The target is a galactose oxidase early set domain-containing protein from an unclassified Streptomyces.

Target sequence: MSGVPRAAQRYASTFQVATTTPGRVSKAVLVAPITSTHSVDTSQRRLELPIASRSGNNLVLRTPQSAKDAPPGFYMVFLLDDKGVPSTAQWVQLSPGA

Starting minibinder sequence: SPSSSRAYLIQITLAMREAARELLRRVPGSNSPSGETAIESIIRNFEEVLDQFGVSASDIRKKLEEVAEEAKKNVKAAARRLIKILEDFLASQ

Folding the sequences together gives this model.
């Protein structure tokens, strides 16, 4: 195996998430893995990502503005319905980039 | 490098375990079409990671198929089982 399965996402940017029901997605959230040394504040585990657009079988989501909002690393993106139940879960890597 | 690849595999898998835990917290009951779809999504993500990092995983894939089938009837039980599969995988790394 050579290479990382998907590219890291930059801050203050956008990325796509596939969904067969983009119109049913009410909210998108970024969920961080919990580590004992990294976060004792549960509000840092979940961050809402704005939905920039809905088209076809995709959503375009905005990444956090800076590492202050979400440190670099691996996260899960959840697409939530209007009852807050996830219908898609996809990992993403946040990186400051170049 | 193999050690960087292993670190990425572990980090991505930890994220998927947390996703399965969050799903378990959010589903309202055993029958949840949205929850079923989320289980399938996590499974797809994990299978892609196993493929990309060259992990031999026929027994894991069989268990994941069983989880996907269970999710049609009981999303909470499926999520709990998925968490265990991910935890067992992490422990084996």
């Amino acid at each position: 195996m050579s290479g990382v399965p998907r590219a890291a996402q930059r801050y203050a940017s956008t990325f796509q998430v596939a969904t067969t029901t983009p119109g049913r997605v009410s909210k998108a959230v970024l969920v961080a893995p919990i580590t004992s040394t990294h976060s004792v504040d549960t509000s840092q585990r979940r961050l809402e990502l704005p939905i920039a657009s809905r088209s076809g079988n995709n959503l375009v989501l905005r990444t956090p503005q800076s590492a202050k909002d979400a440190p670099p690393g691996f996260y899960m993106v959840f697409l939530l319905d209007d009852k807050g139940v996830p219908s898609t879960a996809q990992w993403v890597q946040l990186s400051p980039g170049a | 490098s193999p050690s960087s690849s292993r670190a990425y595999l572990i980090q991505i898998t930890l994220a998927m375990r947390e996703a399965a835990r969050e799903l378990l917290r959010r589903v309202p009951g055993s029958n949840s079409p949205s929850g079923e779809t989320a289980i399938e999504s996590i499974i797809r993500n994990f299978e892609e990671v196993l493929d990309q990092f060259g992990v031999s995983a026929s027994d894991i894939r069989k268990k994941l198929e069983e989880v996907a089938e269970e999710a049609k009837k009981n999303v909470k039980a499926a999520a709990r089982r998925l968490i265990k599969i991910l935890e067992d995988f992490l422990a084996s790394q």

All structures here are computed, and every effect on binding is a prediction that has not been tested in the lab.

## Y8F/V49P

The binder's Y8 rests against target F74, and its V49 against target W91. This mutant scores far below the starting design, which remains the baseline. No reliable bound arrangement emerges. Proline probably disrupts the binder's second helix, though its effect cannot be separated from the loss of the tyrosine hydroxyl.

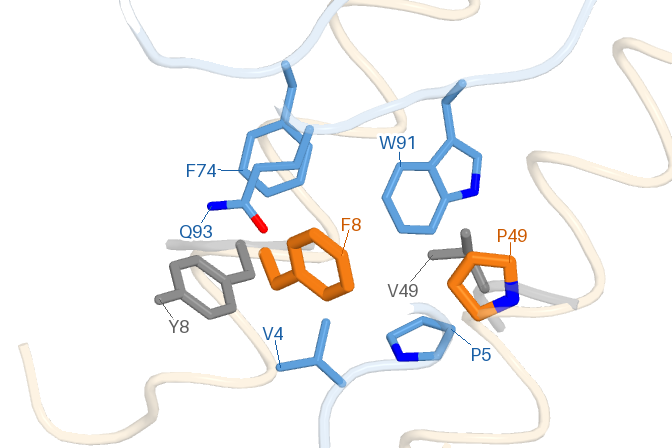
Y8F/V49P overlaid on the baseline pose near target F74 and W91, with old side chains gray, new ones orange and target residues blue. These views use one predicted model apiece and draw its polar contacts as dashes; the text counts only contacts that most of the models share.

## A19G/N45Q

In the binder's first helix, A19 touches target M76 and F78. In the second, N45 lies against target W91 and hydrogen bonds to the backbone of A89 and W91. The modelled interface improves greatly, and this mutant becomes the baseline.

G19 only grazes its neighbours, while Q45 hydrogen bonds to target R6 and contacts Q90 and W91. Glycine may let the helix settle differently, as binder E22 now reaches target V31, but neither substitution can take the credit alone.

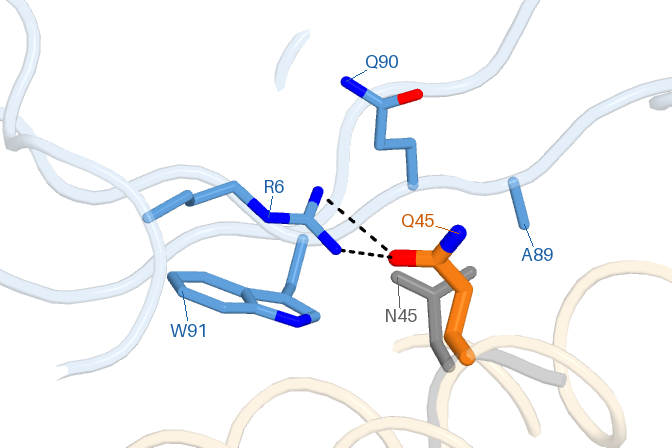
N45Q with target R6, A89, Q90 and W91.

## R26L

Binder R26 touches target L80 and P86 and hydrogen bonds to the G84 backbone, but sits near the target's similarly charged R46. With leucine, predicted binding is about the same, so the baseline stays. L26 contacts target R46 and P86. Relief from repulsion may be offset by losing the hydrogen bond and the L80 contact.

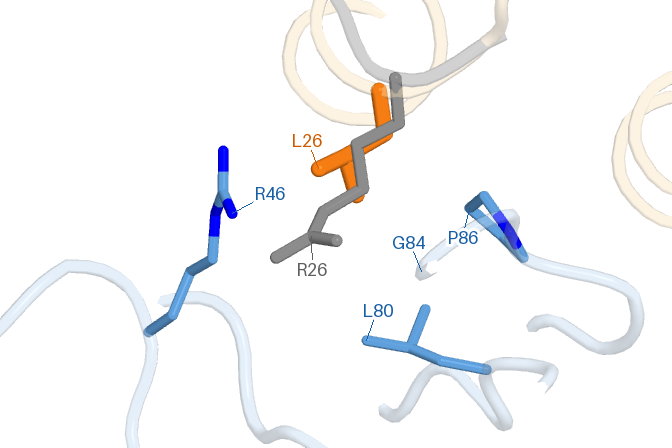
R26L with target R46, L80, G84 and P86.

## R26M

Methionine now replaces the same arginine beside target R46, L80, G84 and P86. It comes out ahead in the prediction and joins the baseline. M26 nestles against target R46, F78, L80 and P86. Like leucine, it removes the positive charge, but its longer, flexible chain seems to fill this largely hydrophobic patch better.

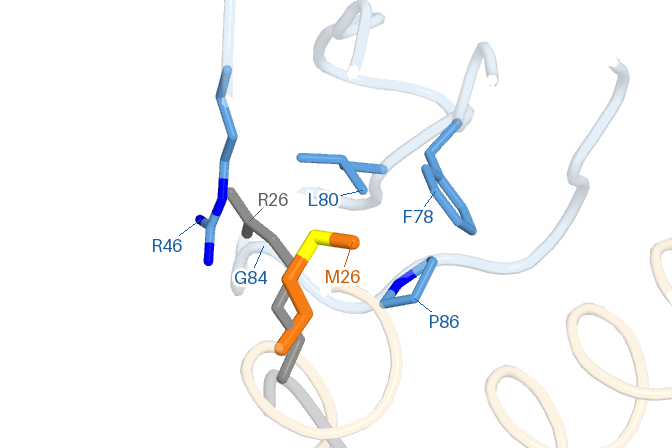
R26M with target R46, F78, L80 and P86.

## A15M

A15, in the binder's first helix, sits against target F74 and Y75. The substitution is predicted to impair binding and is dropped. M15 adds target P33 and M76 as neighbours, but binder Y8, V49 and Q52 lose their contacts. The extra bulk may nudge the binder out of position.

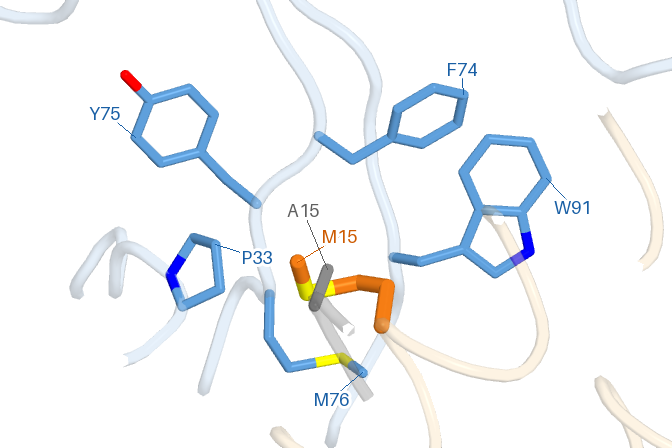
A15M with target P33, F74, Y75 and M76.

## E22D/M26Q

Binder E22 forms a salt bridge with target R46 and touches V31 and R45, while binder M26 covers the adjoining hydrophobic patch. The pair falls far behind the baseline in the prediction, with no dependable placement on the target. Aspartate may be too short for the salt bridge, and glutamine too polar for the patch.

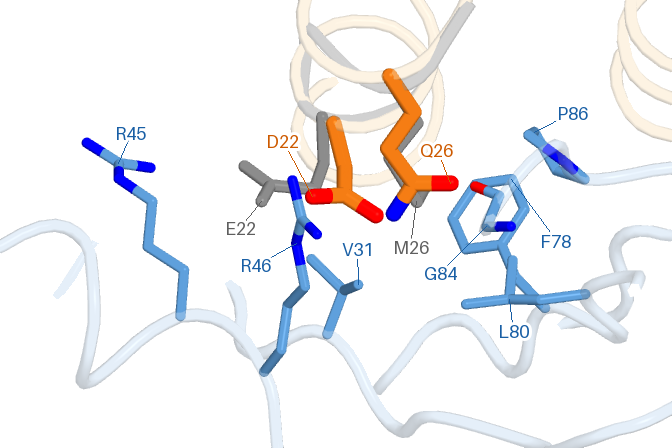
E22D/M26Q overlaid on the baseline pose near target V31, R45, R46, F78 and L80.

## E18Q

The binder's E18 lies along the target loop at P33 and I34. Swapping its acid for an amide leaves predicted binding essentially level, and E18 stays. Q18 keeps both contacts and adds target A32, while others slip, including binder E22's packing against target R46. The charge at position 18 appears dispensable.

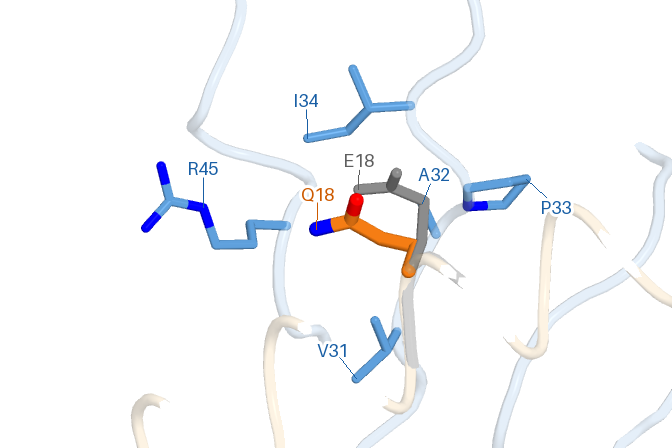
E18Q with target A32, P33 and I34.

## Y8L

In the baseline, binder Y8 leans on target V4. The leucine mutant scores about the same and is not kept. L8 touches target F74 instead, apparently trading one hydrophobic contact for a comparable one.

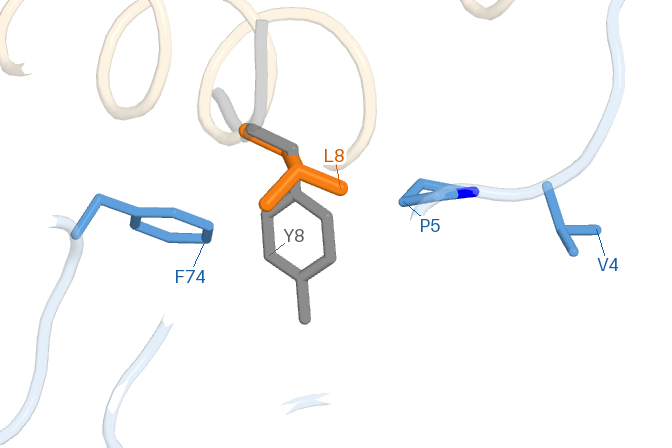
Y8L with target V4, P5 and F74.

## E18Q/Q52N

Binder E18 contacts target P33 and I34, and Q52, in the binder's second helix, contacts target P5. The modelled interaction hardly changes, so the baseline holds. Q18 retains only P33, and the shorter N52 still reaches P5, suggesting some latitude at both positions.

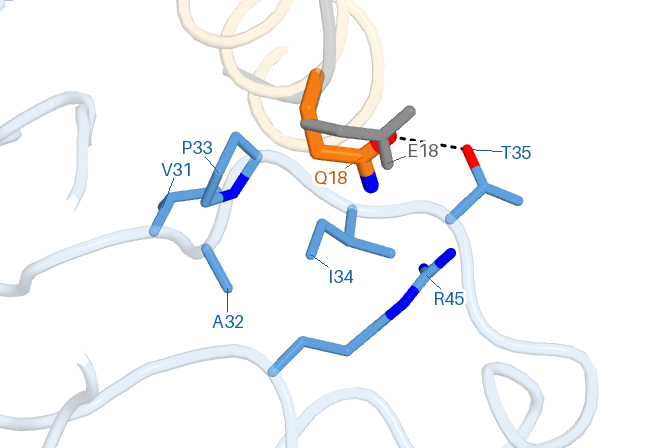
E18Q with target P33, I34 and R45.

## M26Y

Binder M26 spans target R46, F78, L80 and P86. With tyrosine there, the modelled interface deteriorates, and methionine stays. Y26 gains a hydrogen bond to R46 and still touches P86, but gives up F78 and L80. A rigid ring probably follows this surface less well than a flexible chain.

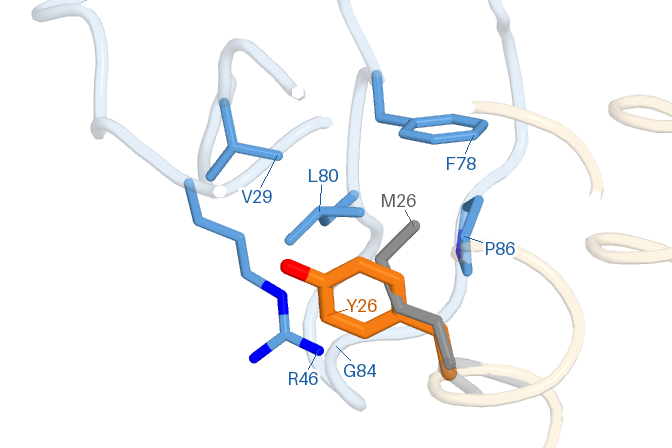
M26Y with target R46, F78, L80 and P86.

## L14M

L14, in the binder's first helix, has no consistent contact with the target. Methionine makes no real difference to the prediction and is not adopted. M14 just brushes target I34, probably too lightly to matter.

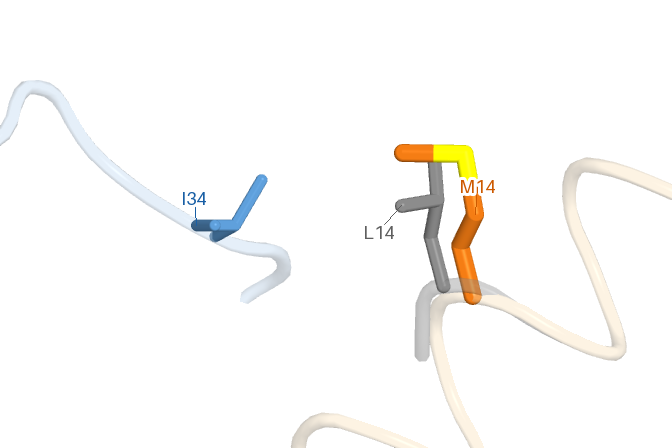
L14M beside target I34.

## Q11L/I12L

Binder Q11 and I12 both touch target F74, and I12 also meets target P5 and W91. This mutant scores below the baseline. Both leucines keep F74, but L12 loses P5, and binder V49 and F53 lose target W91 and P5 respectively. Isoleucine's shape may suit this cluster better, although Q11L could also contribute.

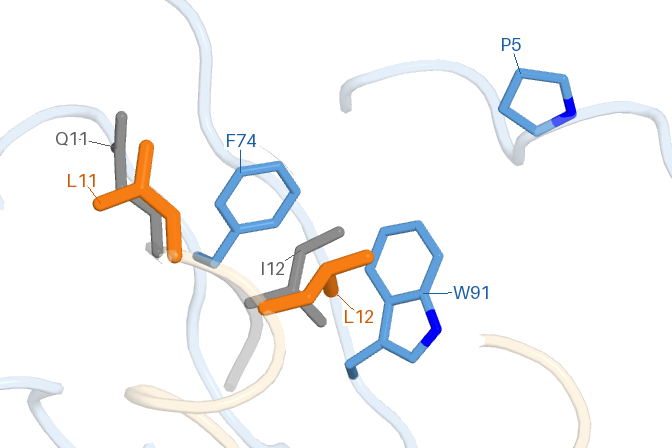
Q11L/I12L with target P5, F74 and W91.

## Q45N/Q52E

Binder Q45 hydrogen bonds to target R6 and the W91 backbone, while binder Q52 rests on target P5. Restoring asparagine alongside the new glutamate leaves predicted binding about even, and the baseline is unchanged.

N45 bonds to target R6 and the backbone of A89 and W91, and E52 keeps P5. Either amide seems workable at position 45. That hints that A19G mattered in the earlier gain, though Q52E clouds the comparison.

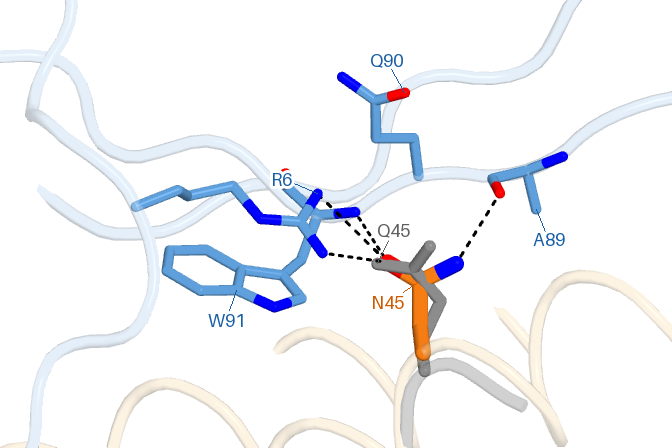
Q45N with target R6, A89, Q90 and W91.

## S41N

S41, in the binder's second helix, lies against the target strand at T88 and A89. The mutant roughly ties with the baseline in the prediction and is set aside. N41 hydrogen bonds to the A89 backbone but loses T88, which may amount to an even exchange.

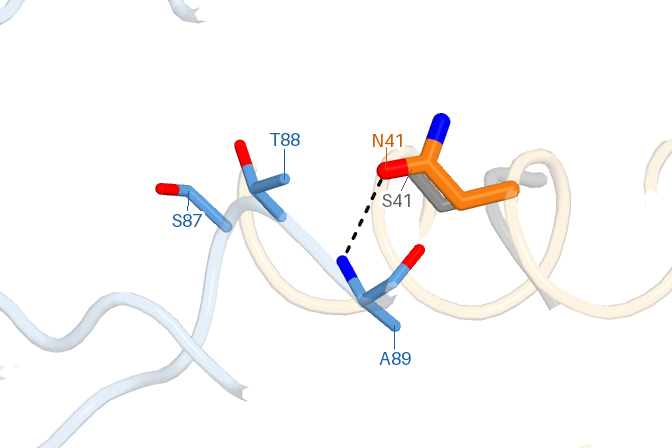
S41N with target S87, T88 and A89.

## A15W

Tryptophan replaces binder A15, whose methyl group faces target F74 and Y75. The modelled interaction gets much weaker, so alanine remains. W15 contacts target P33 and F74 but not Y75, and binder Y8 and Q11 lose their partners. Together with A15M, this suggests there is little room here.

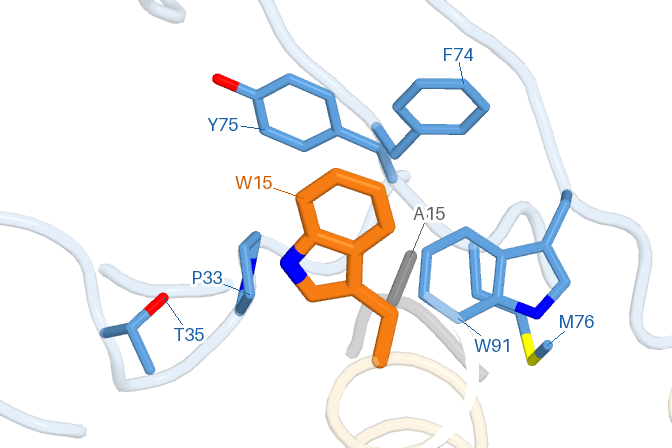
A15W with target P33, F74, Y75 and M76.

## L23R/E48R

Binder L23 sits on target F78 and P86, and binder E48 forms a salt bridge with target R6. The double arginine mutant scores far below the baseline and yields no trustworthy complex. Plausibly, one substitution pushes a charge into a hydrophobic patch while the other turns attraction into repulsion. Either could account for the result.

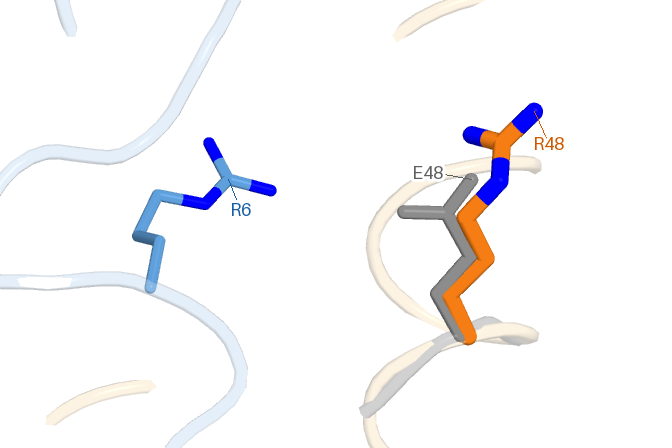
E48R overlaid on the baseline pose beside target R6.

## V49T

Binder V49 touches the ring of target W91. Threonine is about neutral for predicted binding, and valine is retained. T49 only skims W91, and binder M16 loses its contact with that ring. The contacts do not explain why this costs so little, though threonine does resemble valine in shape.

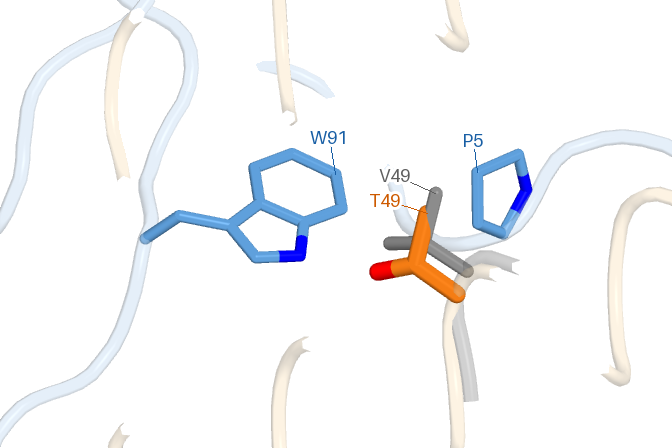
V49T with target P5 and W91.

## E22D/A38L

Binder E22 pairs with target R46, while A38, in the binder's second helix, sits close against target P86 and S87. The mutant comes out far behind in the prediction and is discarded.

D22 makes only glancing contacts and no salt bridge. L38 reaches target F78, P86, T88 and A89, but binder L23 loses F78 and P86, and binder M26 loses L80. The shorter acid, crowding by leucine, or both may be responsible.

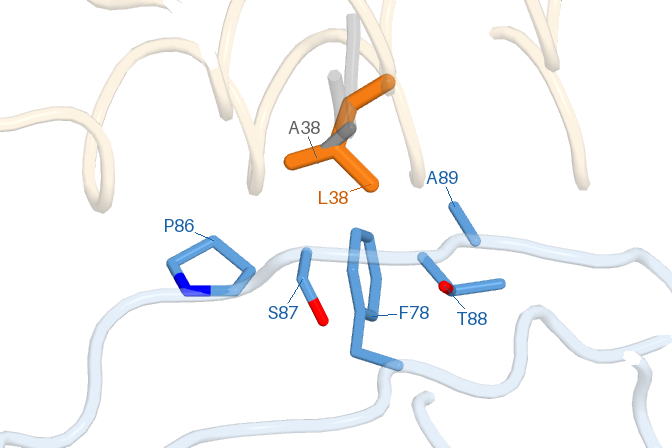
A38L with target F78, P86, S87, T88 and A89.

## What the predictions favor

The best design overall is A19G/R26M/N45Q, which scores far above the start and has a confidently modelled interface.

Final sequence: SPSSSRAYLIQITLAMREGARELLRMVPGSNSPSGETAIESIIRQFEEVLDQFGVSASDIRKKLEEVAEEAKKNVKAAARRLIKILEDFLASQ

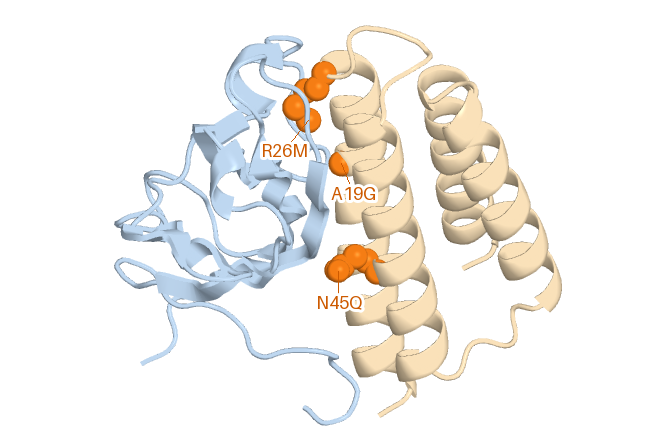
The final complex, with the target pale blue, the binder pale orange and the A19G/R26M/N45Q substitutions as orange spheres.

The predictions favor two helices covering the target's hydrophobic surface, with acids placed to meet its arginines. Around target F78, L80 and P86, that means leucine at binder position 23 and a flexible, nonpolar chain at 26, where methionine does best among those tried. Around target P5, F74 and W91, the binder's Q11 and I12 are preferred to a pair of leucines.

Glutamates at binder positions 22 and 48 pair with target R46 and R6 and look worth preserving, although neither was changed alone. An amide at binder position 45 supplies hydrogen bonds to target R6 and the strand backbone. Binder position 15 favors a small side chain, and paired substitutions suggest the same for 19 and 38. Positions 8, 14, 18, 41, 49 and 52 tolerate modest changes without a predicted gain.

The models argue against bulk at binder position 15 and tyrosine at 26. With less certainty about individual causes, they also disfavor a shorter acid at 22, positive charges at 23 and 48, and proline within the second helix.